Mutating an antibody Fv against a Mycetocola ArsR family regulator

The target is an ArsR family transcriptional regulator from Mycetocola, possibly one domain of the full protein. The site spans helices, strands and connecting loops, and mixes charged side chains with prolines and other nonpolar groups.

Target sequence: MLTIASRVDVMNRLGRAMADPTRSRILMMLLDAPSYPAVLSRELELTRSNVSNHLSCLRDCGIVVAEPEGRQTRYEIADPHLTAALNMLVEITLAVDENAACIDPACAVPGCCEPGADA

Starting Fv: VH: QVQLQESGPGLVAPSQSLSITCTVSGFLLESADMNWVRQPPGKGLEWLGMIRGNGDTDYNSALKSRLSISKDNSKSQVFLKMNSLHTDDTARYYCARLYRYAFDYWGQGTTLTVSS VL: DIVLTQSPASLSASVGETVTITCRASGNIDKKLAWYQQKQGKSPQLLVYYADILADGVPSRFSGSGSGTQYSLKINSLQPDDFGSYYCQHSDGKLSTFGGGTKLEIK

Folding the sequences together gives this model.
């Protein structure tokens, strides 16, 4: 049985999902349309197992849903409001200092940039 | 950029068959749910059927016996075939993509007139 | 199969007024309802999907609402360019259907 995540939990799940470049590329593909592991593997030049692992992570976070479609599994973003929000997020422009650490082990901010717990 | 364009015969006699092609660009047809919708002159919109990314089809139950939708992913084309035409089939025929339970992209439509 | 009953069939209003068009479904459609605007001789254009999400580029004076079987499209501060026909639509991911349409005429 699925339950509704708290607003803080939603934010945390999205952050963990987007922190991986490969999962971000997969999410970008799903913003345009539902997709299939074979299509994602081909278009993103990733192995089928790599795609399947990332899709499982996204599904376990509640971000995507999987639906059997004959011999294939169709994936799409679980909530149309999430799709709309992510489309707005990709419009953001960040001015970055390439010499400044961004939440990595070299970051000098006390207590802020420690490596997070990956499962 | 996304484009959908219908092409068809324009004029067809009753009892014959219709074949209309939708050519798409700007997205992968093999991941898309493509639909056909028609609109008789001065009337509302009527959904005809859908072909999903995997090739499965669903049709308007009232027209199912006369309809066939197919596609060619390599040519980015979707096909509508309708048999046993009558004058009531006169309409503008659209192809459209279903995404997030809505038709987000539409072609300009092609007019079919069924007349002796 | 889901049937959508759209009302009113036609509506006249003045520029600057607020109008509401309704769409009633024959069963629960769980917010899987969209609204389209169609101007004379043109293809339909998506306004609202999933009952209340505005499509890209649609002015904020358009809004959708509803749940279950009852849905509405609201147009605030009606502009001359808003005249035309409006349709609601439902899809469950397999089958789709349209409401009968509403003609909106600007006085």
């Amino acid at each position: 049985m699925l339950t509704i995540a708290s607003r803080v939990d939603v934010m945390n799940r999205l952050g963990r999902a987007m922190a991986d470049p490969t999962r971000s590329r997969i999410l970008m593909m799903l913003l345009d349309a539902p997709s299939y592991p074979a299509v994602l593997s081909r278009e993103l030049e990733l192995t089928r197992s790599n795609v399947s692992n990332h899709l499982s992570c996204l599904r376990d976070c509640g971000i995507v849903v999987a639906e059997p479609e004959g011999r294939q599994t169709r994936y799409e973003i679980a909530d149309p409001h999430l799709t709309a929000a992510l489309n707005m997020l990709v419009e953001i422009t960040l001015a970055v200092d390439e010499n400044a650490a961004c939440i990595d082990p070299a970051c000098a901010v006390p207590g802020c940039c420690e490596p997070g717990a990956d499962a | 950029q996304v484009q959908l364009q219908e092409s068809g015969p324009g004029l067809v006699a009753p009892s014959q068959s219709l074949s209309i092609t939708c050519t798409v660009s700007g997205f992968l047809l093999e991941s898309a749910d493509m639909n056909w919708v028609r609109q008789p002159p001065g009337k509302g919109l009527e959904w005809l059927g859908m072909i999903r990314g995997n090739g499965d089809t669903d049709y308007n139950s009232a027209l199912k016996s006369r309809l066939s939708i197919s596609k060619d992913n390599s040519k980015s084309q979707v096909f509508l075939k309708m048999n046993s035409l009558h004058t009531d089939d006169t309409a503008r025929y659209y192809c459209a993509r279903l995404y997030r339970y809505a038709f987000d992209y539409w072609g300009q439509g092609t007019t079919l007139t069924v007349s002796s | 199969d889901i049937v959508l009953t759209q009302s009113p069939a036609s509506l006249s209003a003045s520029v600057g007024e607020t109008v509401t068009i309704t769409c009633r479904a024959s069963g629960n459609i769980d917010k899987k309802l969209a609204w389209y605007q169609q101007k004379q001789g043109k293809s339909p254009q998506l306004l609202v999907y999933y009952a209340d999400i505005l499509a890209d580029g649609v002015p904020s004076r358009f809004s959708g609402s509803g749940s279950g079987t009852q849905y509405s499209l609201k147009i605030n501060s009606l502009q001359p360019d808003d005249f035309g026909s409006y349709y609601c639509q439902h899809s469950d991911g397999k089958l789709s259907t349209f409401g009968g349409g509403t003609k909106l005429e600007i006085k």

All structures here are computer models, and every outcome is judged from their interfaces rather than measured. HC and LC mark the binder's heavy and light chains, each numbered sequentially; residues without either label belong to the target. Each mutant is built on and compared with the working design, the best so far, which is initially the starting Fv.

1. LC Tyr49, a framework residue, grazes Pro80 and Ala84. How would the binder fare carrying LC Y49V? Prediction: likely on par with the working design, which stays in place. Valine makes no lasting contact, suggesting that the ring contributes little.

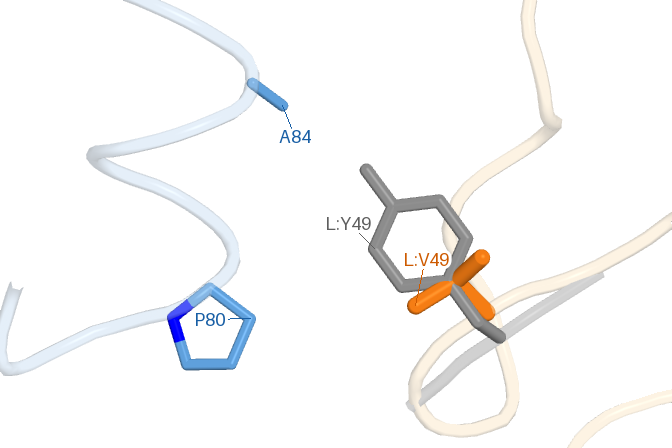
LC Y49V near Pro80 and Ala84, with the old side chain gray, the new one orange and target residues blue. In every panel, a dashed line is a polar contact in that particular model; the discussion ignores those that don't recur across predictions.

2. HC Leu28 in CDR-H1 rests against Glu43, and HC Asn54 in CDR-H2 hydrogen-bonds to Glu69. Would dropping HC L28Y/N54D from the panel mean missing a better binder? Prediction: no, binding declines. The mutant has no reliable pose. Aspartate may repel Glu69, but the two mutations cannot be separated here.

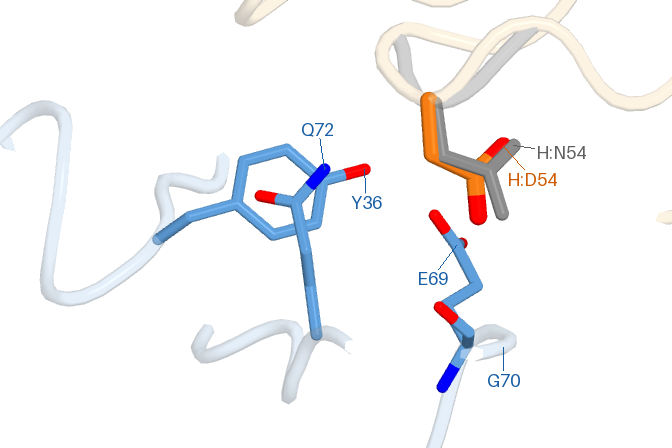
HC N54D laid onto the earlier design's pose, near Tyr36, Glu69, Gly70 and Gln72.

3. HC Tyr101 in CDR-H3 only brushes Glu76. Which way does affinity move with HC Y101D? Prediction: downward. The complex is too uncertain to read contacts from, though a new negative charge near Glu76 is a plausible cause.

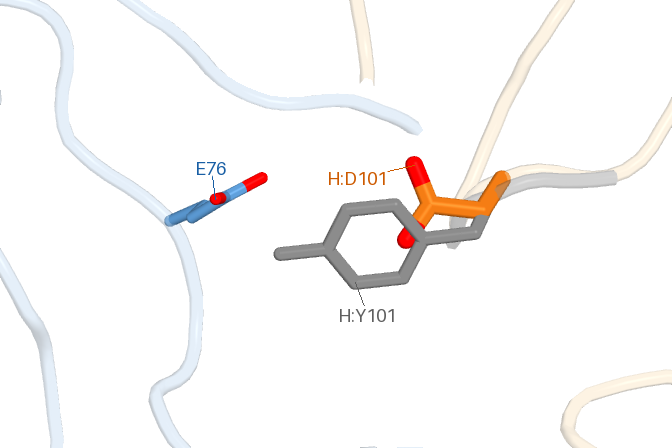
HC Y101D beside Glu76.

4. In CDR-H3, HC Arg97 hydrogen-bonds to the Asp32 backbone and HC Arg100 lies against Thr83. What does HC R97L/R100T do to target engagement? Prediction: probably weakens it. No dependable pose emerges. Leucine's side chain cannot donate a hydrogen bond, which may matter, although either mutation could be responsible.

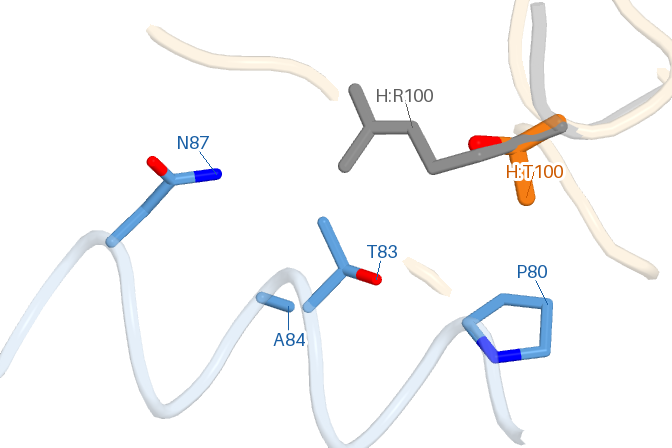
HC R100T laid onto the earlier design's pose, near Pro80, Thr83, Ala84 and Asn87.

5. HC Asp33 in CDR-H1 forms a salt bridge with Arg74, while LC Tyr49 skims Pro80 and Ala84. Does HC D33G/LC Y49K disrupt association? Prediction: yes, association suffers, and the binder cannot be placed with confidence. Since LC position 49 tolerates valine, the missing carboxylate is the likelier cause, but lysine may carry its own cost.

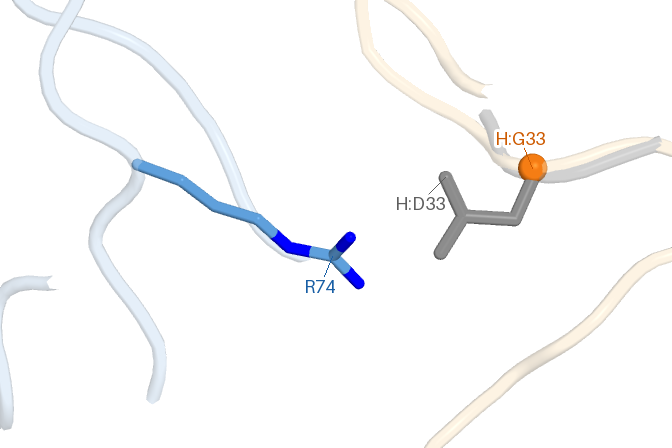
HC D33G laid onto the earlier design's pose, beside Arg74.

6. HC Tyr99 in CDR-H3 lies along Leu31 through Pro34 and hydrogen-bonds to the backbones of Leu30 and Leu31; HC Tyr101 grazes Glu76. Gain, loss or no change from HC Y99L/Y101F? Prediction: loss. The pose is unresolved. Both hydroxyls disappear, and the extensive contacts of HC Tyr99 make that position the stronger suspect.

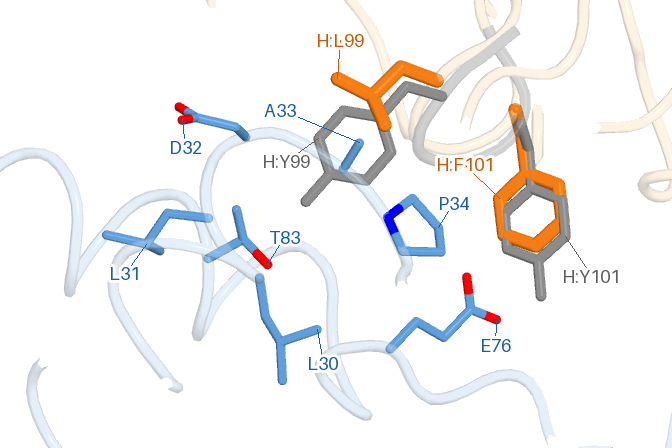
HC Y99L/Y101F with Leu30 through Pro34, Glu76 and Thr83.

7. HC Asn54 hydrogen-bonds to Glu69, and HC Arg97 to the Asp32 backbone. How would HC N54H/R97Q compare with the working design? Prediction: likely worse. With no trustworthy pose, the cause is open: histidine may fit poorly, or shorter, neutral glutamine may be a poor substitute near acidic Asp32.

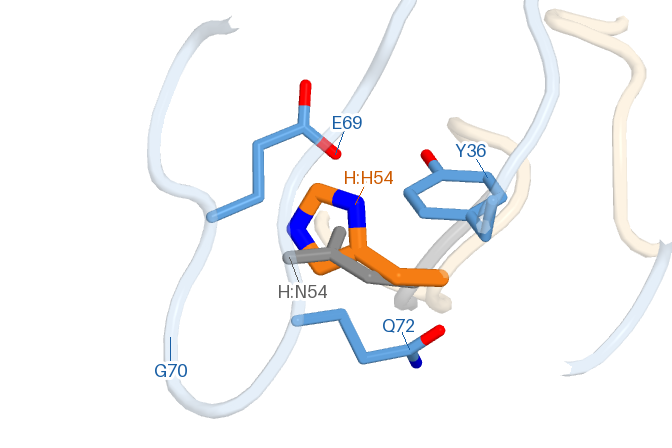
HC N54H near Tyr36, Glu69, Gly70 and Gln72.

8. HC Arg100 leans on Thr83 without a hydrogen bond. Would leaving out HC R100Q mean missing a better binder? Prediction: yes, it binds far better, and it becomes the working design. Glutamine hydrogen-bonds to Thr83 and the Ile77 backbone while nestling against Pro80 and Thr83. Its amide can both donate and accept, which probably suits this spot better than a long cation. Elsewhere, HC Arg52 gains contact with Arg74, and HC Tyr99 loses its bond to Leu31.

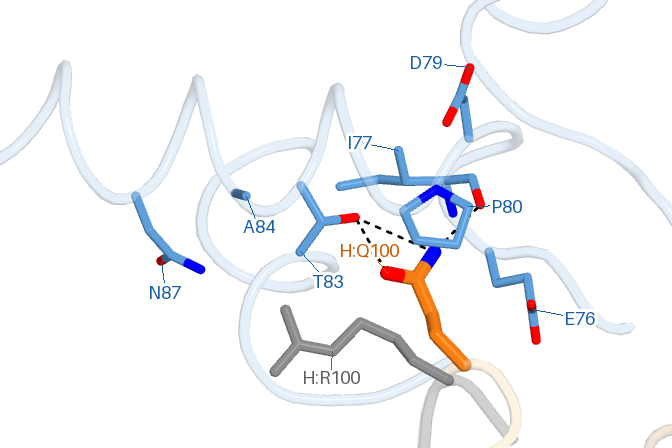
HC R100Q among Glu76, Ile77, Asp79, Pro80, Thr83, Ala84 and Asn87.

9. HC Asn54 now touches Tyr36 as well as bonding to Glu69. Where does affinity go with HC N54S? Prediction: upward, so the mutation is carried forward. Serine hydrogen-bonds to Glu69 through both side chain and backbone, perhaps because its small size lets the loop settle closer. HC Ser31 gains a bond to the Pro34 backbone, while HC Arg52 gives up its salt bridge to Glu67 and its proximity to like-charged Arg74.

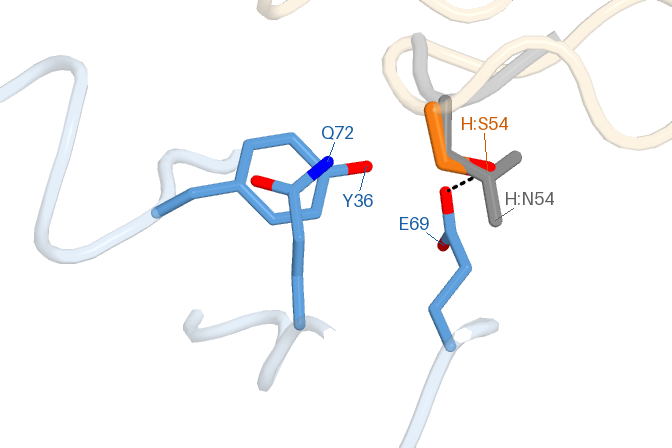
HC N54S near Tyr36, Glu69 and Gln72.

10. LC Asp52 in CDR-L2 makes only slight contact with His81 in the working design. What follows for engagement from LC D52E? Prediction: probably no change, and the mutation is not retained. The longer glutamate hydrogen-bonds to His81, but the benefit may be offset by having to hold a more flexible side chain still.

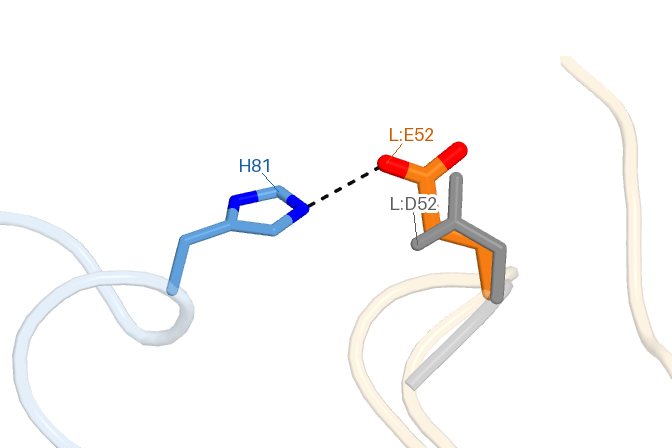
LC D52E beside His81.

11. HC Ser54 holds Glu69 through side chain and backbone. Does HC S54D disrupt association? Prediction: yes, it is weakened. Aspartate loses both bonds to Glu69, and its backbone bonds to Tyr36 instead; HC Ser31 also lets go of Pro34. Two neighboring carboxylates probably repel, consistent with the earlier mutant containing HC N54D.

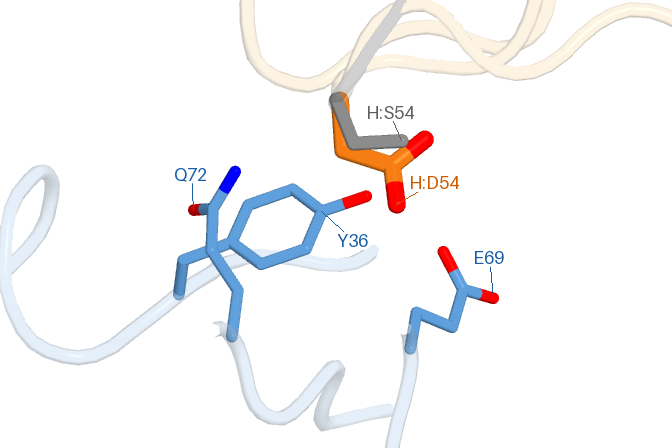
HC S54D near Tyr36, Glu69 and Gln72.

12. HC Leu28 meets Glu43, while HC Tyr99 covers Asp32, Ala33 and Pro34 and bonds to the Leu30 backbone. Gain, loss or no change from HC L28W/Y99L? Prediction: a large loss. Tryptophan reaches Met29 as well as Glu43, but leucine keeps only Asp32 and Ala33, and HC Ser54 loses its backbone bond to Glu69. Removing the tyrosine plausibly hurts, though tryptophan may share the blame.

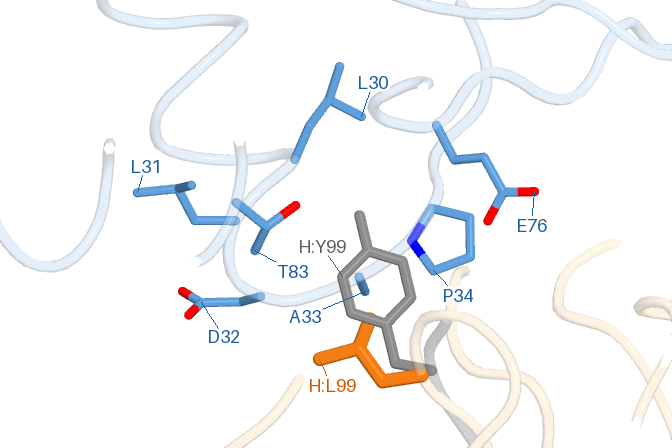
HC Y99L with Leu30 through Pro34, Glu76 and Thr83.

13. HC Tyr99 combines a bond to the Leu30 backbone with contact along Asp32 to Pro34. How would the binder fare with HC Y99K alone? Prediction: likely worse. Lysine bonds to the backbones of Leu31 and Asp32 but abandons the packing, and HC Arg97 loses its bond to Asp32. Taken with the leucine mutants, this suggests the loop favors a broad ring with a polar tip.

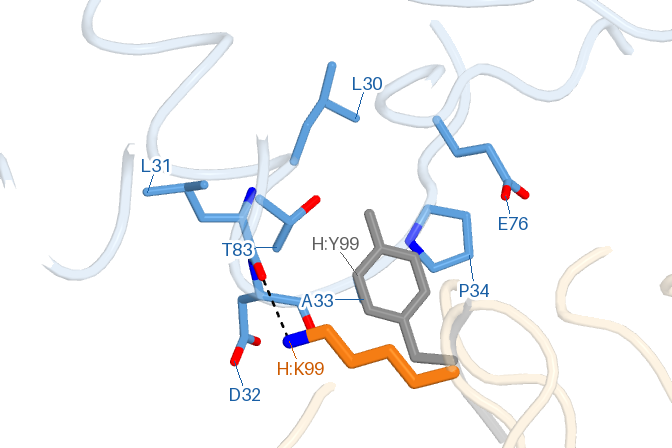
HC Y99K with Leu30 through Pro34, Glu76 and Thr83.

14. HC Gln100 bonds to Thr83 and the Ile77 backbone and touches Pro80. Would skipping HC Q100A mean missing a better binder? Prediction: no, binding falls. Alanine keeps only the Pro80 contact. Glutamine's advantage therefore seems to involve its own hydrogen bonds and packing, beyond simply removing arginine.

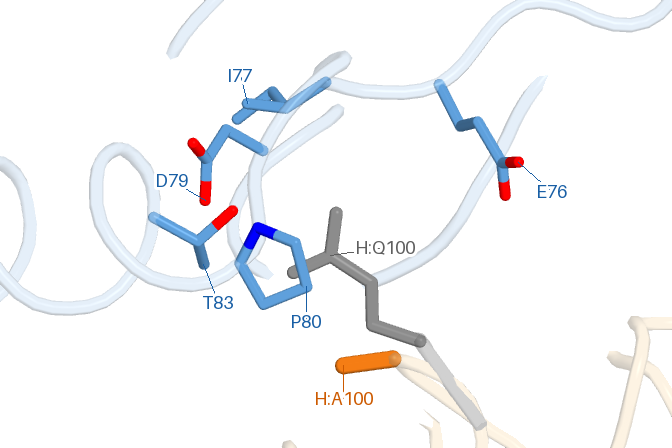
HC Q100A among Glu76, Ile77, Asp79, Pro80 and Thr83.

15. HC Glu30 in CDR-H1 pairs with Arg42, and LC Ile53 in CDR-L2 sits against Pro80 and His81. Which way does affinity move with HC E30G/LC I53P? Prediction: sharply downward. Glycine merely brushes Tyr36, proline just reaches His81, and HC Ser31 and HC Ser54 each lose a hydrogen bond. A salt bridge and a packing contact vanish together, so their shares are unknown.

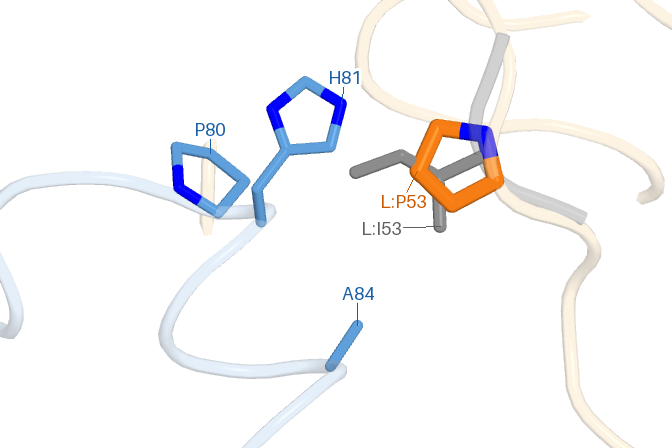
LC I53P near Pro80, His81 and Ala84.

16. HC Ser31 in CDR-H1 hydrogen-bonds to Ser35 and the Pro34 backbone, whereas HC Asp58 in CDR-H2 has no stable contact. What does HC S31P/D58N do to engagement? Prediction: probably strengthens it, and both mutations enter the working design. Proline trades those bonds for packing against Ser35, Tyr36 and Val39, while HC Glu30 gains contact with Val39 and HC Arg52 pairs with Glu67. Proline may stiffen the loop. HC Asn58 makes no steady contact but removes a negative charge facing an acid-rich site, so neither mutation earns sole credit.

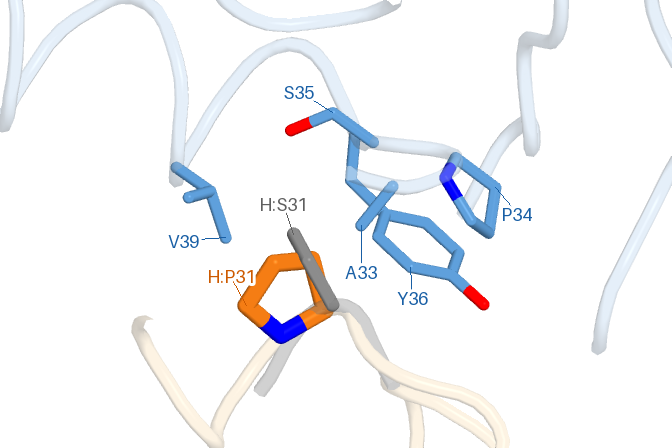
HC S31P against Ala33, Pro34, Ser35, Tyr36 and Val39.

17. HC Asp33 still forms its salt bridge with Arg74. Does HC D33G on its own disrupt association? Prediction: yes, severely. Glycine holds no contact, HC Arg52 leaves Arg74, and HC Arg97 loses its hydrogen bond and salt bridge to Asp32. New bonds from HC Tyr101 to Glu76 and LC Asp52 to His81 do not compensate. The aspartate appears to support its neighbors as well as holding Arg74.

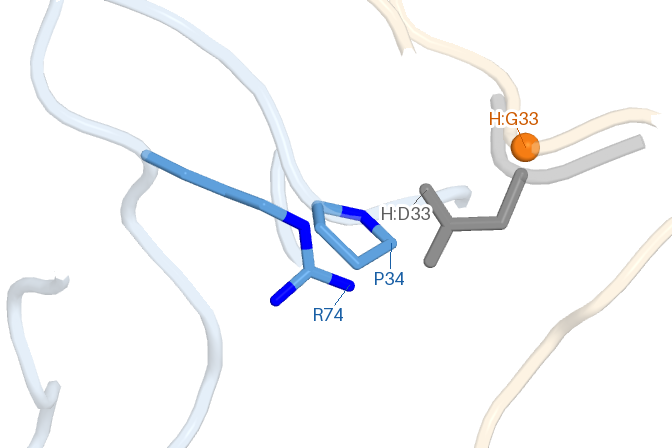
HC D33G near Pro34 and Arg74.

The best design overall is mutant 16, carrying HC S31P/N54S/D58N/R100Q. It has a confidently modelled interface and is predicted to bind far better than the starting Fv.

Final Fv: VH: QVQLQESGPGLVAPSQSLSITCTVSGFLLEPADMNWVRQPPGKGLEWLGMIRGSGDTNYNSALKSRLSISKDNSKSQVFLKMNSLHTDDTARYYCARLYQYAFDYWGQGTTLTVSS VL: DIVLTQSPASLSASVGETVTITCRASGNIDKKLAWYQQKQGKSPQLLVYYADILADGVPSRFSGSGSGTQYSLKINSLQPDDFGSYYCQHSDGKLSTFGGGTKLEIK

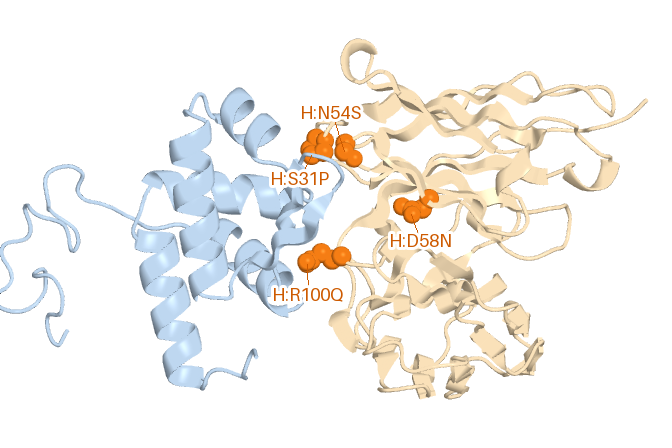
The final complex, with the target pale blue, the binder pale orange and side chains that differ from the start as orange spheres.

What does this target want from a binder? The predictions most clearly favor aspartate at HC 33 opposite Arg74, tyrosine at HC 99 along Leu30 to Pro34, glutamine at HC 100 bonding to Ile77 and Thr83, and a small hydroxyl at HC 54 beside Glu69. Evidence from paired mutations also supports proline at HC 31 together with asparagine at HC 58, and keeping HC Glu30 for Arg42, HC Arg97 for Asp32 and LC Ile53 for Pro80 and His81. LC positions 49 and 52 accept valine and glutamate, respectively, with little predicted effect. The models disfavor acids at HC 54 or HC 101, near the target's glutamates, and mutations that strip away salt bridges or the HC Tyr99 ring.